Designing a Nanobody Against Ribonuclease H

The site on ribonuclease H considered here poses a problem of mixed chemistry: its strands and neighboring loops place acidic, basic and nonpolar side chains close together. A binder must fit this surface while paying for the water it strips from polar groups. All structures and binding effects below are model predictions, not experimental findings.

Target sequence: MTEIVEIFTDGACRGNPGPGGWGALLCYQGREKTLSGAESKTTNNRMELMAAIRALETLKRPCRVHLTTDSQYLRQGITCWLSNWKRRGWKTANRQPVKNIDLWQRLDQVAAQHRIEWFWVRGHEGHPGNERADALARSAITNGEEK

Starting nanobody: QVQLQESGGGLVQAGGSLRLSCAASERTDSIYAMGWFRQGPGKEREFAAAITQGGSFKYYADSVKGRFTISRDNDKNTVYLQMNSLKPDDTAVYYCAALRGLSGGEYPRPGGYDYWGQGTQVTVSS

Structure prediction before any mutation:
Amino acid sequence: MTEIVEIFTDGACRGNPGPGGWGALLCYQGREKTLSGAESKTTNNRMELMAAIRALETLKRPCRVHLTTDSQYLRQGITCWLSNWKRRGWKTANRQPVKNIDLWQRLDQVAAQHRIEWFWVRGHEGHPGNERADALARSAITNGEEK
Amino acid sequence: QVQLQESGGGLVQAGGSLRLSCAASERTDSIYAMGWFRQGPGKEREFAAAITQGGSFKYYADSVKGRFTISRDNDKNTVYLQMNSLKPDDTAVYYCAALRGLSGGEYPRPGGYDYWGQGTQVTVSS
């Protein structure tokens, strides 16, 4: 298994909450696949989670994955919060339910099926894969509104 | 620790071609991209080209677009820079570098790269 699936994800939302969209670009062995979706009332953080979840769920077998996102919310969750939440039965330090727990649990499950390296970039800094994912997310909102 | 070893430099006449190679001592999951910088006589080190670890995206400085092609062979942990239509202004020491994504580095800036080769000299005569 010498090849890497390169995945780029982004979420967008007009308001918090408001109309939102998510986008993902998957690249493997010179081929591309795009995914996107929209929700009429959601948040940016939920769309960031959905993009990563749906991209990973489309993989049909365990893969070696490089996943790139500009989401600091995902970064904090993956690198800091997730292990503590799992240890504490999915409660915050104040014993409140984890925000967006439905999506975090879904992400944790699908991510465990793969060997994932996460890459954290700043948005709109000349990363063509990230910019394409952003465009997919924004277009999903617009397409949903014009239907 | 990743060690980078460049090869393929040399002397070539203007209009000619060279292919640089950069072998990495091991593949590491933490590398986002590998690329090439160059430093000409009396000049600052500048970006030339970069390629993502999976090979899906390639980036070029404007000064080399259309003449240089970056590629990689994952089986050999090697990145290549094919340099065509060389000009005297392309004379430089060419450095291979590896960019980690954890620091938020930028592919055109040398400050974001954590691993560097020793460099290989390319000299283009008129």

Numbering is sequential along each chain and follows no antibody scheme. Replacements are always in the binder, and the partners they touch belong to the target. Each step modifies the reference, the best design so far.

Step 1. D29Y changes a CDR1 aspartate that forms a salt bridge with the target's Arg64 but also lies against the acidic Glu117. Introduce it and the prediction is improved binding. Tyr29 rests on Ile4 and Arg64, with a backbone hydrogen bond to His66. Added packing and relief of charge repulsion probably outweigh the lost salt bridge. This becomes the reference.

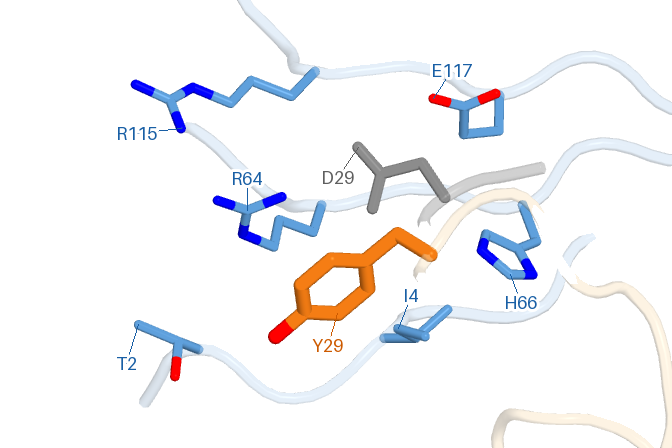
D29Y near target Ile4, Arg64, His66 and Glu117, with the old side chain gray, the new one orange and target residues blue. These views use one predicted model apiece and draw its polar contacts as dashes; the text goes by what most predictions agree on, which may be fewer bonds.

Step 2. Y32T/G105T alters a CDR1 tyrosine lying against the target's Thr68 and Phe119, and a CDR3 glycine that grazes Val121 and His127. The pair seems, in the model, to hurt binding badly. No reliable pose emerges, and this step cannot apportion the blame.

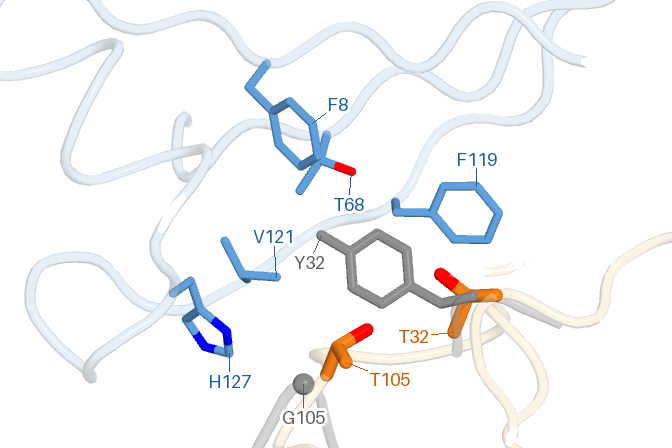
Y32T/G105T with target Thr68, Phe119, Val121 and His127.

Step 3. Y29D/Q53W removes the tyrosine's contacts with Ile4, Arg64 and His66, and replaces a CDR2 glutamine touching Ile4 and His66. The combination is predicted to disfavor binding. Asp29 forms salt bridges with Arg64 and Arg115 but again meets Glu117, while Trp53 touches only His66. Both positions lose Ile4, a plausible cost. The reference stands.

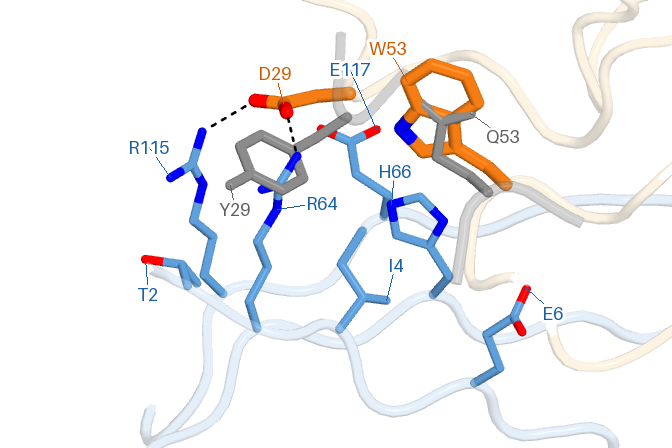
Y29D/Q53W with target Ile4, Arg64, His66, Arg115 and Glu117.

Step 4. G55F/S56K changes CDR2 residues whose backbones hydrogen-bond to the target's Glu6; Ser56 adds a side-chain bond to it and touches Cys27. Owing to these replacements, the modelled complex weakens sharply. It has no dependable pose. Added bulk may crowd the loop around Glu6, though either replacement could be responsible.

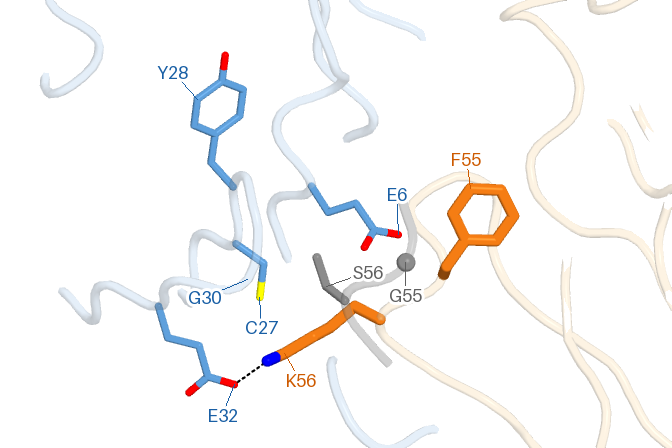
G55F/S56K with target Glu6, Cys27 and Gly30.

Step 5. F57W/G101V replaces a CDR2 phenylalanine nestled against the target's Phe8, Leu25, Pro128 and Gly129, and a CDR3 glycine that skims Phe119. This leaves a much weaker binder by prediction. The model cannot place it with confidence. Tryptophan may be too large for the patch, or valine may distort CDR3.

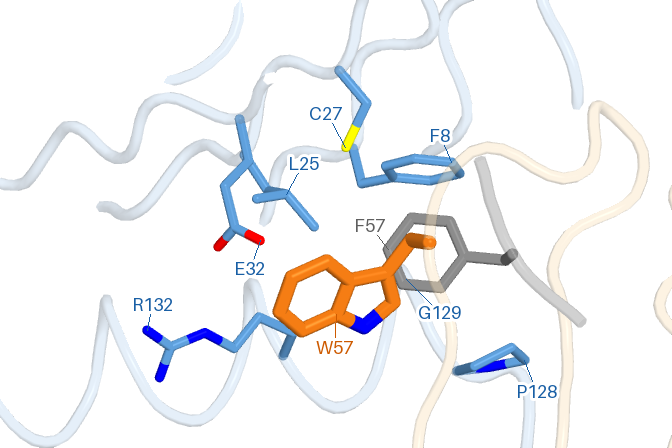
F57W with target Phe8, Leu25, Pro128 and Gly129.

Step 6. S56G removes the side chain that bonds to the target's Glu6 and touches Cys27. Its computed effect, judged against the reference, is neutral. Gly56 keeps the backbone bond to Glu6, and the binder's Arg27 gains a hydrogen bond to the backbone of target Thr2. The hydroxyl appears dispensable, but the reference retains serine.

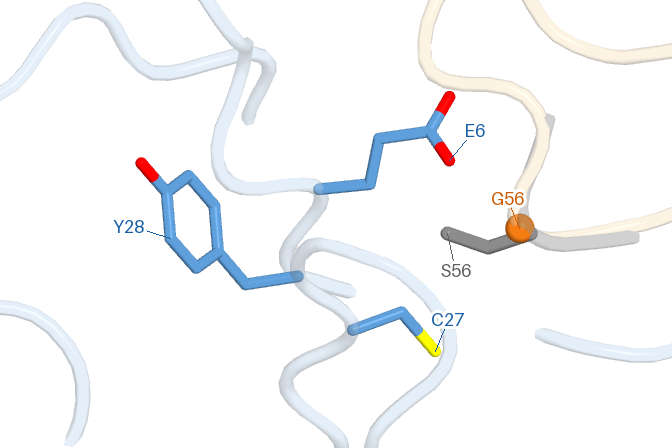
S56G with target Glu6, Cys27 and Tyr28.

Step 7. Y29T shortens the residue that lies on the target's Ile4 and Arg64 and bonds through its backbone to His66. Make this replacement and predicted binding declines. Thr29 holds no lasting contact, which suggests that removing the original charge is not enough: the position also needs reach. Tyrosine stays.

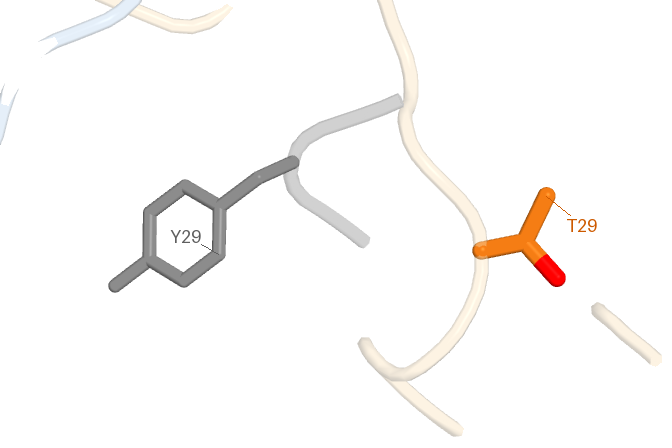
Y29T with the old binder laid onto the new pose and no target residue close enough to draw.

Step 8. Y32D puts a carboxylate in place of the ring touching the target's Thr68 and Phe119. The model's verdict is that it seems very harmful to binding. No trustworthy pose results. Losing aromatic packing and bringing charge up to a nonpolar surface are both likely costs, and Tyr32 remains.

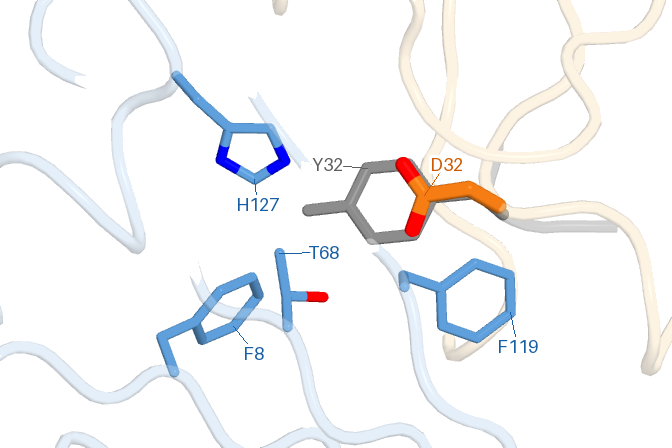
Y32D with target Phe8, Thr68 and Phe119.

Step 9. E106I replaces a CDR3 glutamate that forms a salt bridge with the target's Arg122 but sits near Glu125. It has a neutral influence on predicted binding. Ile106 only brushes His127. The lost attraction and lost repulsion may roughly cancel, and the reference is unchanged.

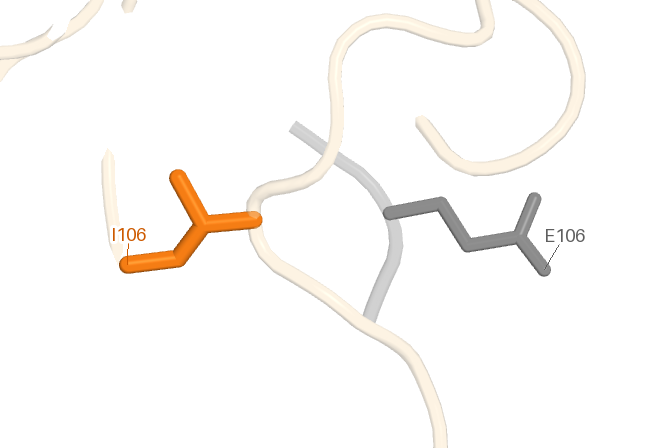
E106I with the old binder laid onto the new pose and no target residue near enough to show.

Step 10. S30F/S56N changes a CDR1 serine in marginal contact with the target's Glu117 and Phe119, and the CDR2 serine that engages Glu6 and Cys27. With this pair, the computed complex strengthens. Phe30 remains marginal, while Asn56 keeps serine's contacts and adds a hydrogen bond to the backbone of target Gly30. The binder's Gly55 loses its bond to Glu6, and Phe57 loses Pro128. The new bond may help, but neither replacement can claim the gain alone. Both enter the reference.

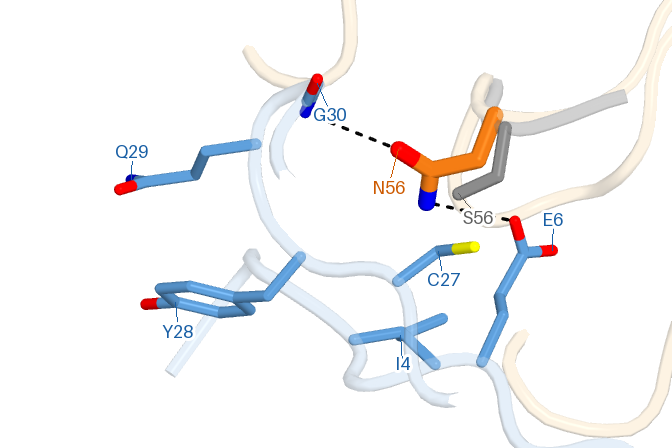
S56N with target Glu6, Cys27 and Gly30.

Step 11. G105I adds a branched side chain where CDR3 only grazes the target's Glu125 and His127. It leaves the nanobody a much stronger predicted binder. Ile105 packs against Phe119, Val121 and His127 and makes a backbone-to-backbone hydrogen bond with Trp120. The binder's Leu102 also gains a backbone bond to Arg75. Isoleucine probably buries nonpolar surface while favoring an extended backbone suited to pairing with the target strand. This is the new reference.

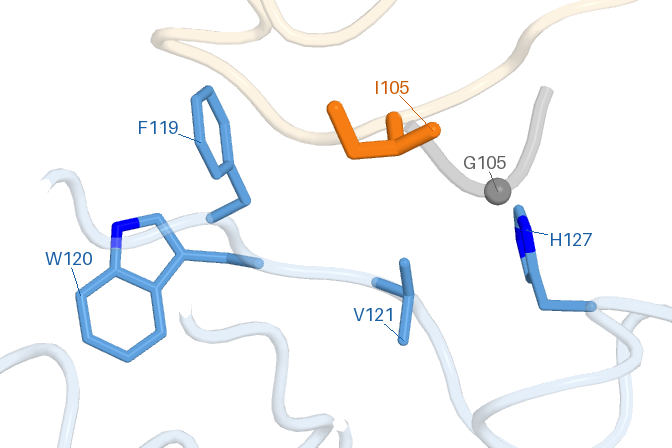
G105I with target Phe119, Trp120, Val121 and His127.

Step 12. Y29D, now on its own, removes a tyrosine that touches the target's Ile4 and Arg64 and hydrogen-bonds to His66 and the Met1 backbone. Relative to the reference, the effect is a reduction in predicted binding. Asp29 keeps the backbone bond to His66 and forms a salt bridge with Arg64, which apparently cannot replace the ring's packing and the Met1 bond. Tyrosine is retained.

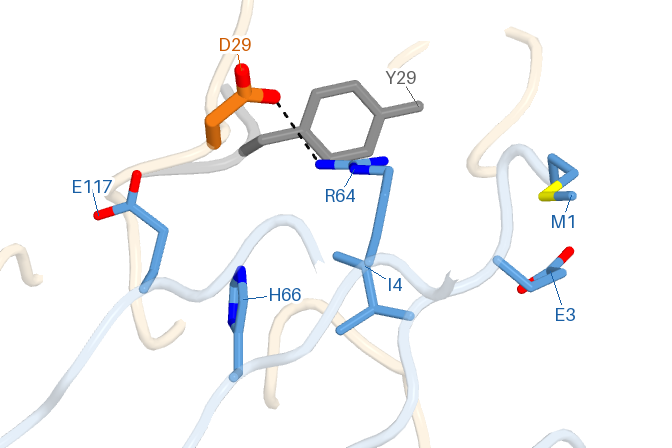
Y29D with target Met1, Ile4, Arg64 and His66.

Step 13. N56A removes an amide that bonds to the target's Glu6 and Gly30, on a residue also touching Cys27. Introduce it and the model shows essentially no shift in binding. Ala56 keeps the backbone bond and packs on Glu6, Phe8 and Cys27. The binder's Gly55 regains Glu6, and Phe57 trades Cys27 for Pro128. These adjustments may compensate, so the Gly30 bond looks optional. The reference keeps asparagine.

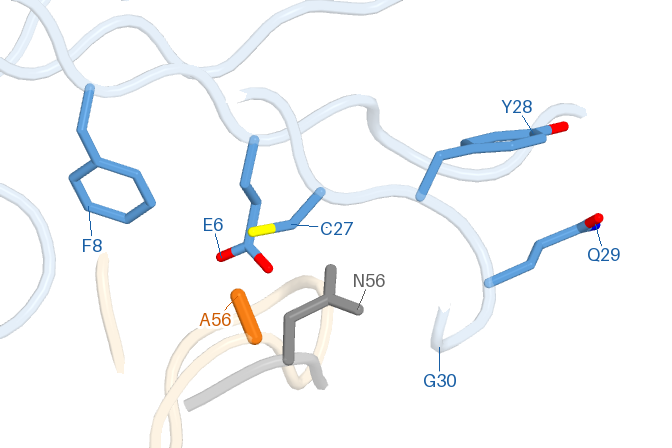
N56A with target Glu6, Phe8, Cys27 and Gly30.

Step 14. T52N replaces a CDR2 threonine that hydrogen-bonds to the target's Glu6. By computation, it seems to hurt binding severely. Asn52 barely reaches Glu6 and Phe8. In CDR3, Ile105 loses its Trp120 bond and Tyr107 loses His127, although Tyr32 gains a bond to Thr68 and Phe57 touches Pro128. The threonine hydroxyl may help align the whole interface, and it stays.

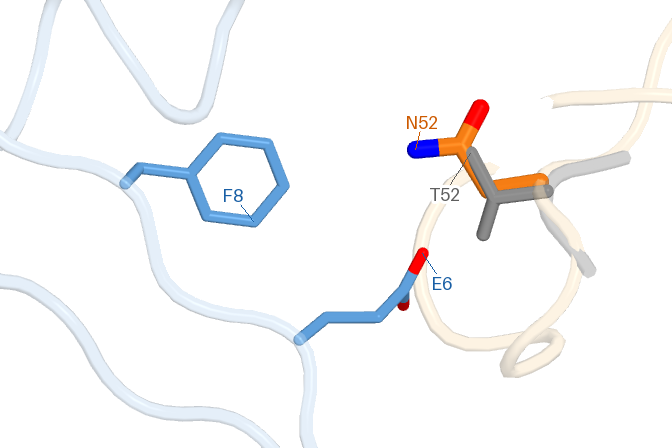
T52N with target Glu6 and Phe8.

Step 15. R100I changes a CDR3 arginine that only skims the target's Phe119. It is expected to disfavor binding. Ile100 is just as peripheral, yet the Ile105 bond to Trp120 and the Tyr107 contact with His127 disappear. Arginine may support the loop's shape indirectly, so it is kept.

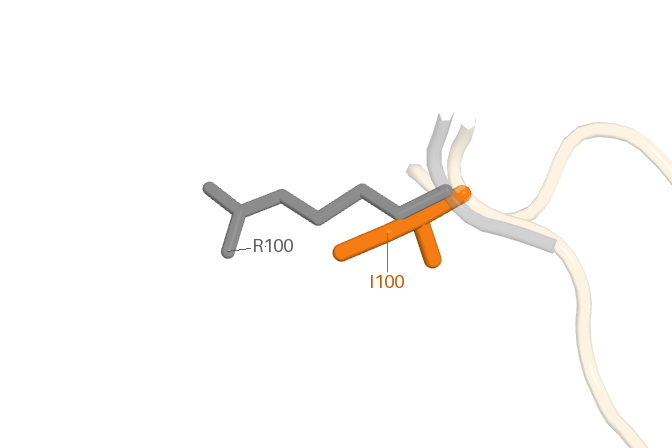
R100I, with no target residue close enough to draw.

Step 16. R109L replaces a CDR3 arginine that has no persistent target contact. With it, the modelled complex holds about as well as before. Leu109 also stays clear of the target, which probably explains the indifference. The reference stands.

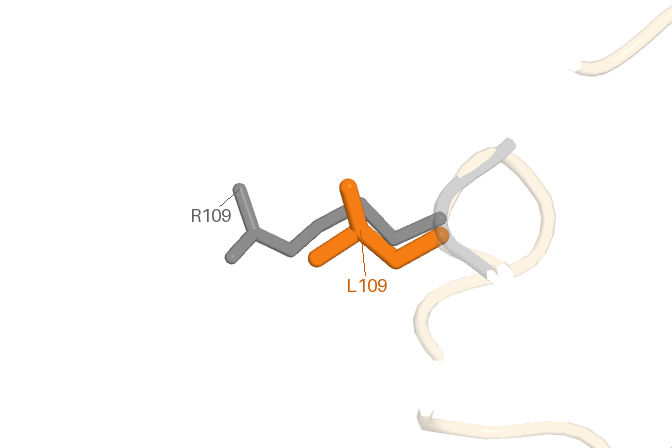
R109L, with no target residue near enough to show.

Step 17. Y32T, this time alone, shrinks the CDR1 residue lying against the target's Phe119. It leaves a far weaker binder in the prediction. Thr32 still touches Phe119, and the binder's Tyr107 gains a hydrogen bond to His127, so the contacts do not explain the size of the loss. As with aspartate, the missing ring may matter for burial or loop support. Tyr32 stays.

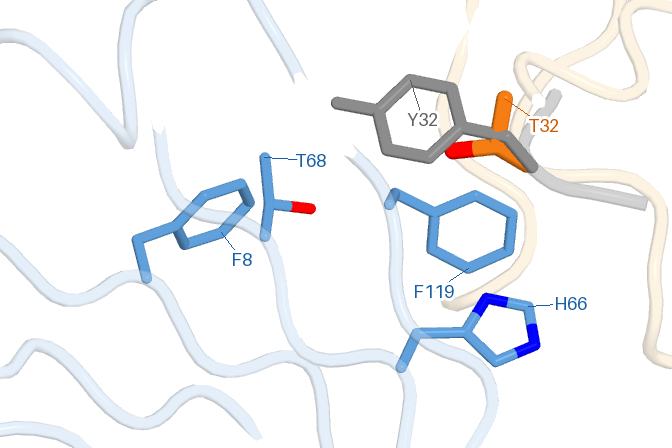
Y32T with target Phe8, His66, Thr68 and Phe119.

Step 18. G54E adds an acidic side chain to a CDR2 glycine whose backbone bonds to the target's Glu6. Against the reference, the computed effect is a large reduction in binding. No credible pose is found. Repulsion from Glu6 or a turn that requires glycine could account for this, and the replacement is dropped.

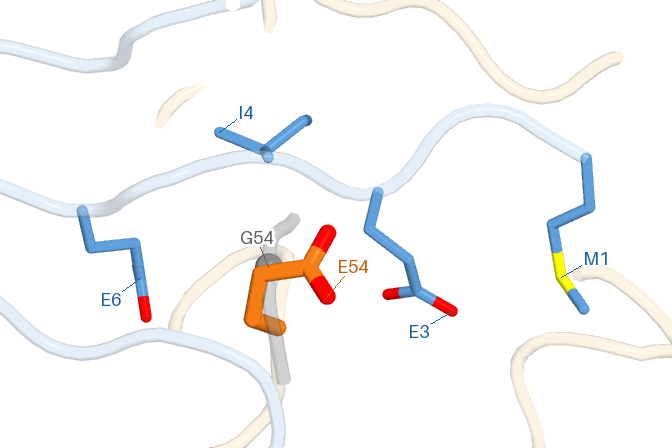
G54E with target Glu3, Ile4 and Glu6.

The best design is the reference from step 11, carrying D29Y/S30F/S56N/G105I. Its modelled interface is confident, and its predicted binding is far better than that of the start.

Final nanobody: QVQLQESGGGLVQAGGSLRLSCAASERTYFIYAMGWFRQGPGKEREFAAAITQGGNFKYYADSVKGRFTISRDNDKNTVYLQMNSLKPDDTAVYYCAALRGLSGIEYPRPGGYDYWGQGTQVTVSS

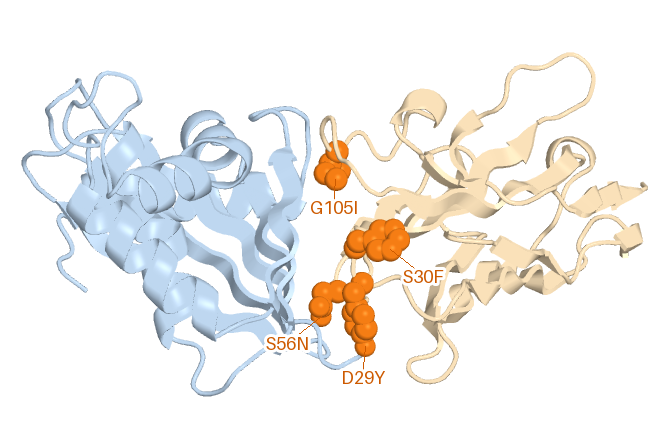
The final complex, with the target pale blue, the binder pale orange and side chains that differ from the start as orange spheres.

The predictions favor nonpolar packing around a hydrogen-bonded anchor. In CDR1, they favor tyrosine at 29, over the target's Ile4 and Arg64, and at 32, against Phe119. In CDR2, Thr52 and Gly54 hold the target's Glu6, while position 56 accepts glycine, alanine, serine or asparagine. The binder's Phe57 covers Phe8 and Leu25, though it was never varied alone. In CDR3, they favor branched, nonpolar Ile105 against the target's Phe119, Val121 and His127, with Arg100 retained despite its slight contact. Positions 106 and 109 tolerate the nonpolar replacements tried.

The predictions argue against aspartate or threonine at 29 and 32, asparagine at 52, glutamate at 54 and isoleucine at 100. Added bulk at 55 to 57 deserves caution, although that evidence comes only from paired replacements.